# Reading a nanobody interface, one design at a time

The target is a GAK system XXXCH domain-containing protein from Desulfonatronum, and the sequence used here may be one domain of it.

Target sequence: MNFPALKNQMQELFLAIQQAADSGELPALNEVASFLQATEKMTINAQEAWHSEAEDFLHLTRQLHMVVKKRNVQEAVLLLDALRDAQEFCHRSFKSES

Its site is a helical surface that mixes acidic residues (E53, D56, D81, D85) with nonpolar ones (L60, L78, L79, A82, A86, F89), alongside H59, Q63 and R92.

Starting nanobody: QVQLVESGGGLVQAEGSLRLSCLVSGDIFSKSRLGWYRQAPGKQREFVARIYRVGVTIYADSVRGRFTISKDNSKKTLYLQMGSLQPEDTAVYYCRLDYYESYWGQGTQVTVSS

Folding the sequences together gives this model.
């Protein structure tokens, strides 16, 4: 597993997904599907210290994938807001661990 | 300065219902991620349900469909509506608030008899 490459892929996909939602548009389903796949890989490799946060990310991303398939833009925006919060909690936790 | 106080626990028969409350002091309730955890005797504390700031919810598989997490920002109160209770749900239930730091309540006992 190339963890740095996976992390970069996730960041790039997440940015593209967020930009679509910020424009009031439905995120592209193929990008959300790729993001879900990357999140699944990240969760498999999560250490115990951040496994709970990784599982939250996976659950939220699965929900995002489902609502984008159903073309529910309103719910997609709420889920992306929750994903941003989840990312922030994760970054704060890892930074304080150093 | 931030205090979390759980209430609503007690003894209930199997298939019964309970509603837990968690009252939070301070100004950060509406800005925070909130959740319920539980700990049965001899077991590790486990996740039950979480609600994100904007209202998106996550549930542990063992409670999905039976429990509902909710909150009222004006009352600074987090809720857990528990239905179809089983003896396996017997535990001390804790509320948790996540902001820049994490805070725990003291817990409330839920006992489900057969």
């Amino acid at each position: 597993m190339n963890f740095p490459a996976l992390k970069n892929q996730m960041q790039e996909l997440f940015l593209a997904i967020q930009q679509a939602a910020d424009s009031g548009e439905l995120p592209a389903l193929n990008e959300v599907a790729s993001f879900l796949q990357a999140t699944e890989k990240m969760t498999i490799n999560a250490q115990e210290a951040w496994h709970s946060e990784a599982e939250d990310f996976l659950h939220l991303t699965r929900q995002l994938h489902m609502v984008v398939k159903k073309r529910n833009v309103q719910e997609a925006v709420l889920l992306l807001d929750a994903l941003r919060d989840a990312q922030e909690f994760c970054h704060r936790s890892f930074k304080s661990e150093s | 300065q931030v205090q979390l106080v759980e209430s609503g626990g007690g003894l209930v028969q199997a298939e019964g219902s309970l509603r837990l409350s968690c009252l939070v002091s301070g100004d950060i309730f509406s800005k925070s991620r909130l959740g319920w955890y539980r700990q049965a005797p001899g077991k590790q504390r486990e996740f039950v349900a979480r609600i994100y700031r904007v209202g998106v919810t996550i549930y542990a598989d063992s409670v999905r469909g039976r429990f509902t997490i909710s909150k009222d920002n004006s009352k600074k109160t987090l809720y857990l509506q528990m239905g179809s209770l089983q003896p396996e749900d017997t535990a001390v239930y804790y509320c948790r608030l996540d902001y820049y730091e994490s805070y725990w309540g003291q817990g409330t006992q839920v006992t489900v008899s057969s």

Residues are numbered sequentially along each chain, not by an antibody scheme. The binder meets the site with R33 in CDR1, a stretch of CDR2 between R50 and I58, and D98, Y99 and Y100 in CDR3. All structures and changes in binding described here are predictions, not measurements.

Every replacement is made in the binder. Each design is built from, and compared with, the incumbent: the best design so far.

## 1. What does V to A at position 54 do?

The design underperforms the starting nanobody in silico. Valine rests against the target's L78 and D81, whereas alanine, two methyl groups smaller, only grazes them. The lost packing probably accounts for the drop.

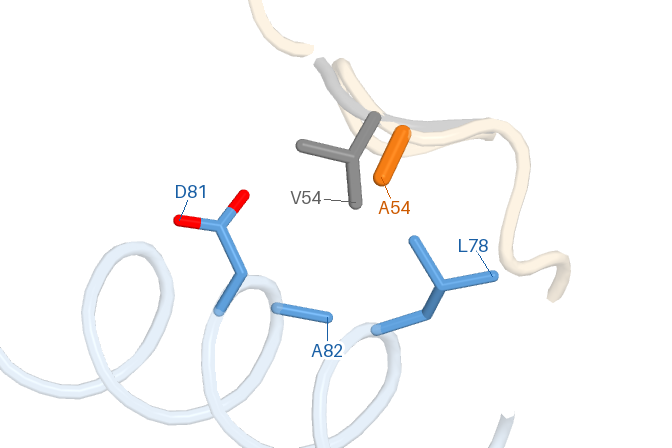
V to A at position 54 near the target's L78, D81 and A82, with the old side chain gray, the new one orange and target residues blue. In every panel, a dashed line is a polar contact in that particular model; the text goes by what most predictions agree on, which may be fewer bonds.

## 2. What if V to A at position 54 comes with D to E at position 98?

This pair scores far below the incumbent. Alanine again skims the target's L78 and D81, and glutamate keeps aspartate's contact with the target's F89. The binder's Y99, however, loses its backbone hydrogen bond to the target's R92, so the longer neighbor may shift CDR3 in this setting.

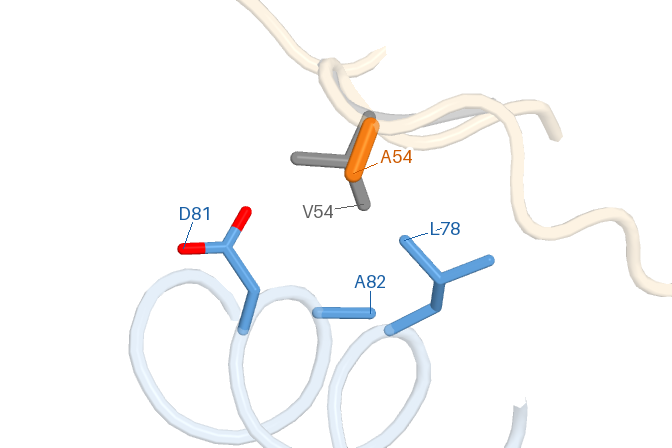
V to A at position 54, with the target's L78, D81 and A82.

## 3. How does D to I at position 98 fare?

It underperforms by a wide margin in silico. Aspartate lies against the target's F89, a ring that might seem to suit isoleucine, yet the variant cannot be placed reliably. With no new contacts to inspect, the cause stays open.

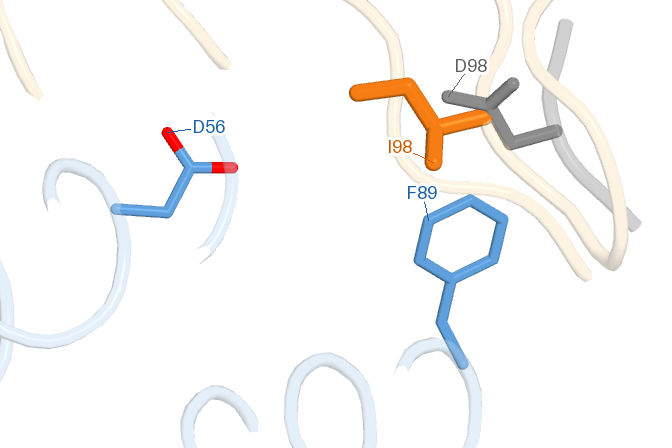
D to I at position 98, with the target's D56 and F89.

## 4. What comes of V to P at position 56 with D to E at position 98?

The design outperforms the start in silico and becomes the incumbent, carrying both replacements forward. Proline keeps valine's contacts with the target's L78, L79 and A82, and its ring may steady CDR2. Glutamate still touches the target's F89 but sits near the like charge of E53. These contacts do not explain the gain, and neither replacement can take sole credit.

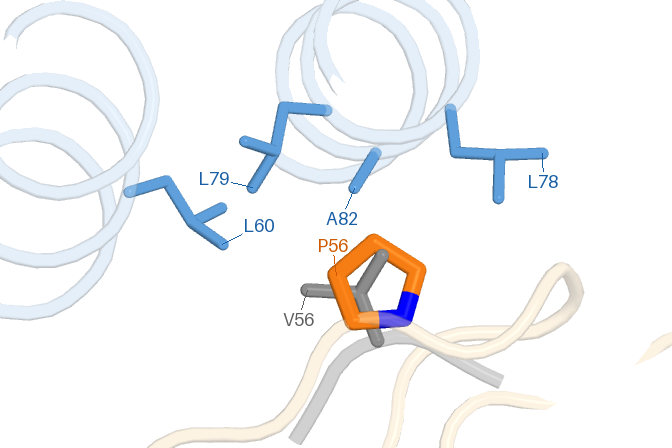
V to P at position 56, with the target's L60, L78, L79 and A82.

## 5. What happens with Y to F at position 52?

The result scores far below the incumbent. Tyrosine hydrogen-bonds to the target's D56 and lies against L60, A82, D85 and A86. Phenylalanine lacks only the hydroxyl, but loses both the bond and the D85 contact. That one polar group appears to anchor the ring.

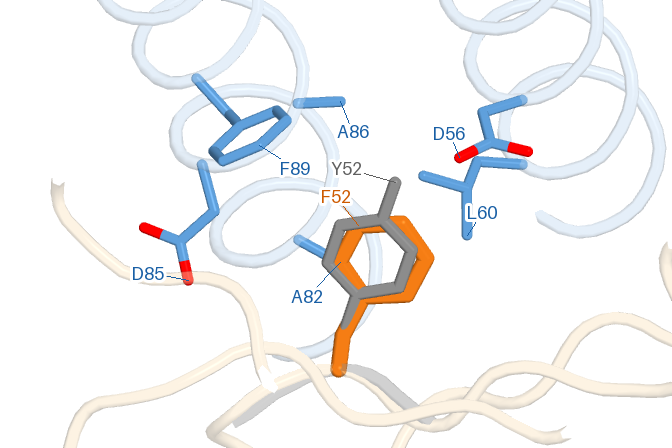
Y to F at position 52, with the target's D56, L60, A82, D85 and A86.

## 6. And Y to L at position 52?

Leucine underperforms heavily in silico, and no dependable binding arrangement emerges. It offers neither a hydroxyl for the target's D56 nor a broad ring, suggesting that nonpolar character alone is insufficient here.

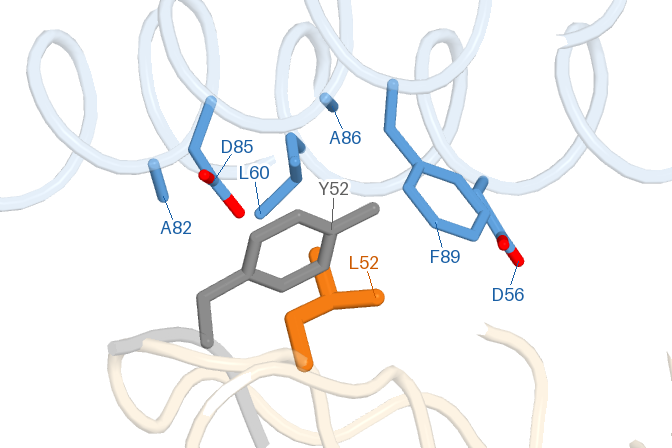
Y to L at position 52, with the target's D56, L60, A82 and A86.

## 7. How do R to N at position 33 and V to F at position 54 combine?

Together they score far below the incumbent, and the binder's placement is uncertain. Asparagine cannot make arginine's salt bridges to the target's E53 and D56, while phenylalanine may crowd L78 and D81, where valine sits. Either could be responsible.

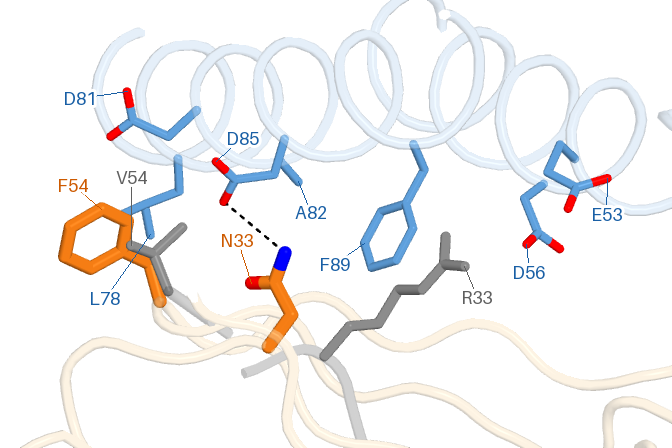
R to N at position 33 and V to F at position 54, with the target's E53, D56, L78, D81 and F89.

## 8. Where does Y to D at position 52 lead?

It leads to a design that underperforms sharply in silico, without a trustworthy structure. Aspartate gives up tyrosine's ring and hydroxyl, and would bring negative charge toward the target's D56 and D85, where repulsion is likely.

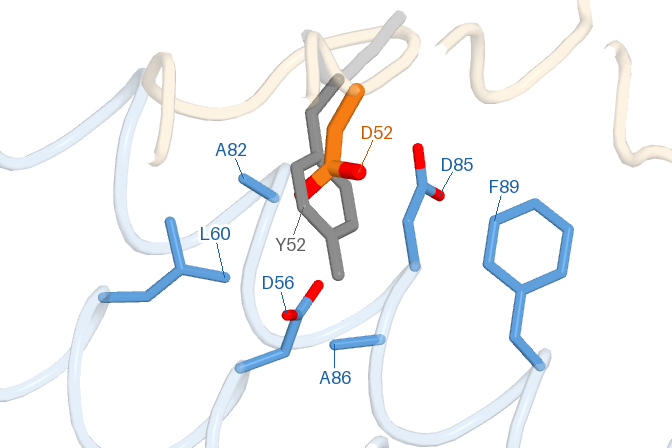
Y to D at position 52, laid onto the earlier design's pose, with the target's D56, L60 and D85.

## 9. What does P to I at position 56 change?

This design scores below the incumbent. Isoleucine touches the same target residues as proline, L78, L79 and A82, but the neighboring binder residue T57 loses the backbone hydrogen bond it makes to the target's Q63 in the incumbent. Proline's advantage may therefore lie in shaping the backbone.

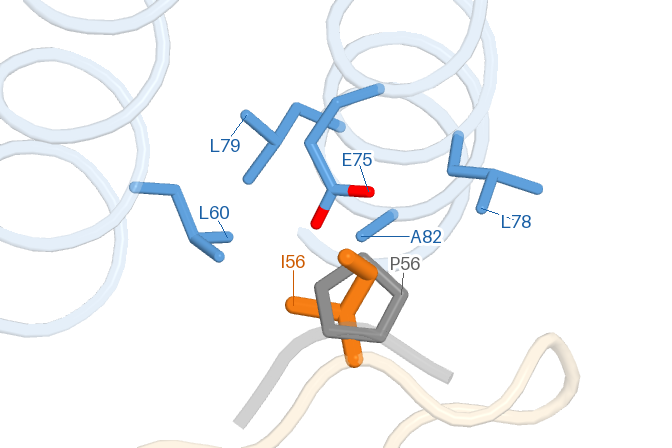
P to I at position 56, with the target's L60, L78, L79 and A82.

## 10. What about R to Q at position 33 with T to I at position 57?

The pair greatly underperforms in silico, leaving the complex poorly defined. Glutamine lacks the charge that pairs arginine with the target's E53 and D56. Threonine bonds to the target's Q63 through its backbone, which isoleucine could do in principle, but the two effects cannot be separated.

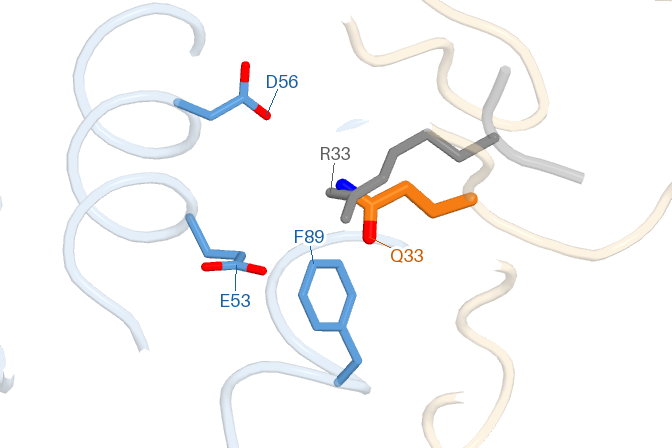
R to Q at position 33, with the target's E53, D56 and F89.

## 11. How does R to A at position 53 fare alongside Y to F at position 100?

The design scores far below the incumbent and has no reliable placement. Alanine forfeits salt bridges to the target's D81 and D85, while phenylalanine keeps a ring like the one that lies against the target's R92. Lost charge is a plausible cause, though neither replacement is tested alone.

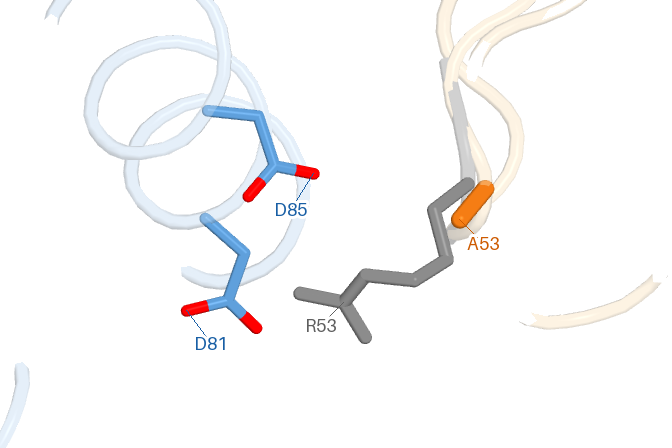
R to A at position 53, with the target's D81 and D85.

## 12. What follows from R to N at position 33 and E to G at position 98?

In silico, the combination underperforms severely, and how it sits on the target is unclear. Glycine removes an acid from beside the target's E53, but also removes the side chain touching F89 and may loosen CDR3. Any relief is evidently too little for a design that also lacks arginine's salt bridges.

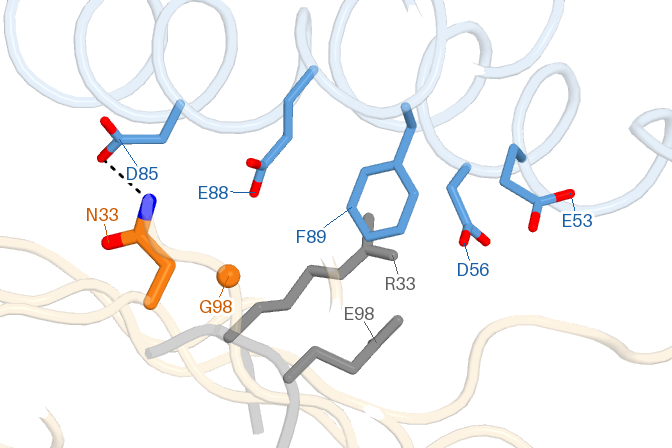
R to N at position 33 and E to G at position 98, with the target's E53, D56 and F89.

## 13. What is the effect of R to Y at position 50 with Y to S at position 99?

The variant scores far below the incumbent, with no credible arrangement on the target. The binder's R50 lies against the target's D56 and forms a salt bridge that tyrosine cannot supply. Its Y99 only brushes the target's F89 and R92 in the incumbent, but could still support the loop, so both changes are suspects.

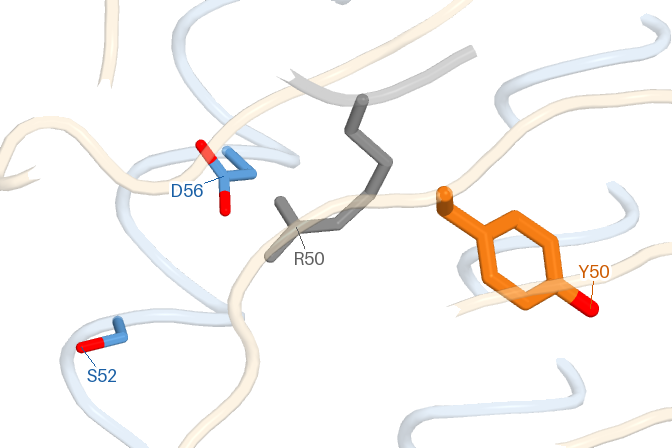
R to Y at position 50, with the target's S52 and D56.

## 14. How do R to Y at position 33 and Y to W at position 100 perform?

They underperform by a large margin in silico, and the pose is unresolved. Tyrosine might pack against the target's F89 as arginine does, but has no positive charge for E53 and D56. Tryptophan puts a bulkier ring where tyrosine meets the target's R92, and its share of the loss is unknown.

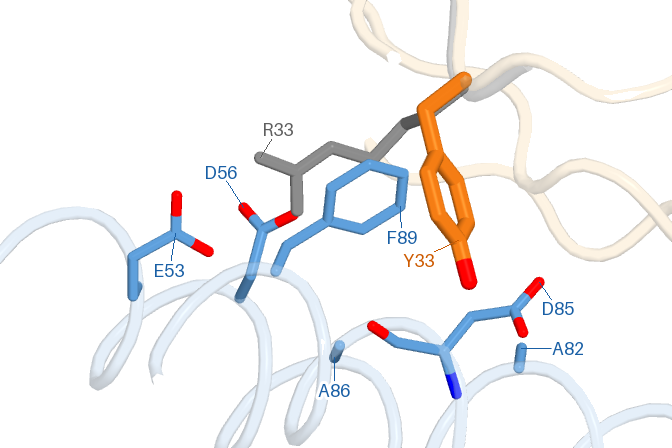
R to Y at position 33, laid onto the earlier design's pose, with the target's E53, D56 and F89.

## 15. What about Y to T at position 52 with Y to I at position 99?

This design scores far below the incumbent and cannot be positioned with confidence. Threonine has a hydroxyl, but is probably too short to reach the target's D56 while covering L60, A82 and A86. Losing the ring at binder position 99 may also contribute.

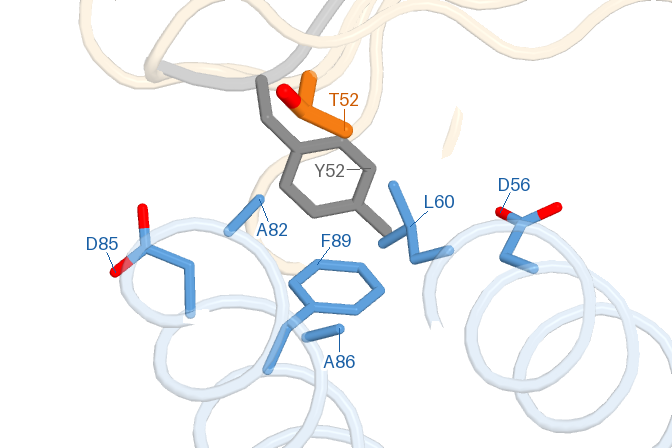
Y to T at position 52, with the target's D56, L60, A82 and A86.

## 16. What does V to A at position 54 do in the current incumbent?

It outperforms in silico, and the design becomes the new incumbent. Alanine now keeps valine's packing against the target's L78 and D81, and the binder's R53 gains close contact with the target's D85. The same replacement scores below the start in design 1. With P56 and E98 in the binder, the loop may sit differently, letting a smaller side chain settle closer.

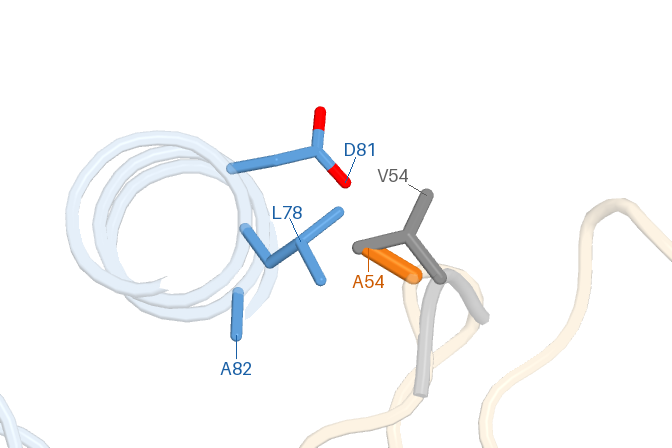
V to A at position 54, beside the target's L78, D81 and A82.

## 17. How does Y to V at position 99 turn out?

Valine scores far below the incumbent. Tyrosine's backbone hydrogen-bonds to the target's R92 in the current incumbent, whereas valine holds no lasting contact. The binder's R33 also loses its salt bridges to the target's E53 and D56, and its R53 loses the one to D85. The tyrosine seems to help position much of the interface.

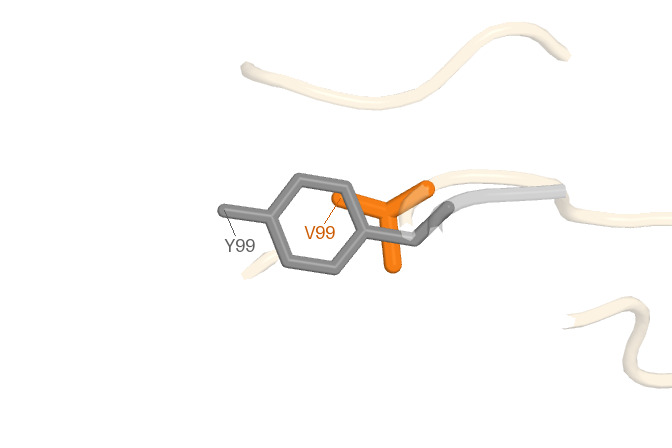
Y to V at position 99, with no target residue near enough to be drawn.

## 18. What happens with P to F at position 56?

The design underperforms markedly in silico, with no reliable model of the complex. Proline fits against the target's L78, L79 and A82. Phenylalanine is nonpolar too, but frees the backbone and may be too large for that patch.

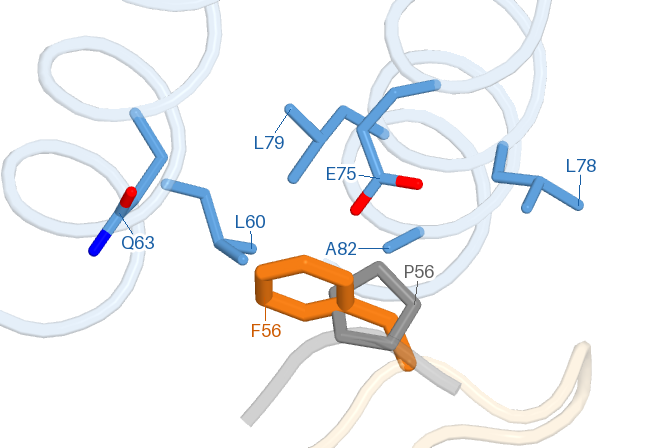
P to F at position 56, with the target's L60, L78, L79 and A82.

## What this target wants from a binder

The best design overall is design 16, which carries V to A at position 54, V to P at position 56 and D to E at position 98. It scores far above the starting nanobody, and its interface is predicted with confidence.

Final nanobody: QVQLVESGGGLVQAEGSLRLSCLVSGDIFSKSRLGWYRQAPGKQREFVARIYRAGPTIYADSVRGRFTISKDNSKKTLYLQMGSLQPEDTAVYYCRLEYYESYWGQGTQVTVSS

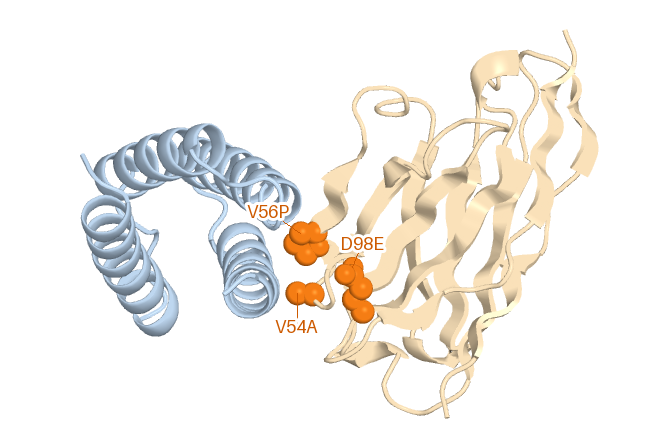
The whole final complex, with the target pale blue, the binder pale orange and the side chains that differ from the start as orange spheres.

The predictions favor positive charge facing the target's acids: binder R33 against E53 and D56, R50 against D56, and R53 against D81 and D85. Every design that drops one of these arginines scores far lower, although each also carries a second replacement. The clearest preference is for tyrosine at binder position 52, with its hydroxyl bonded to the target's D56 and its ring across L60, A82 and A86.

Around the target's L78, L79 and A82, the predictions favor compact nonpolar side chains: proline at binder position 56 and, once P56 and E98 are present, alanine at 54. The binder's T57 backbone bonds to the target's Q63, and its untested I58 covers D56, H59 and L60. In CDR3, the favored design keeps an acid at 98 against the target's F89 and tyrosines at 99 and 100 beside R92.

The changes to avoid, by these predictions, are neutralizing the arginines, replacing Y52, shrinking Y99, adding bulk at position 56 and putting isoleucine at position 98.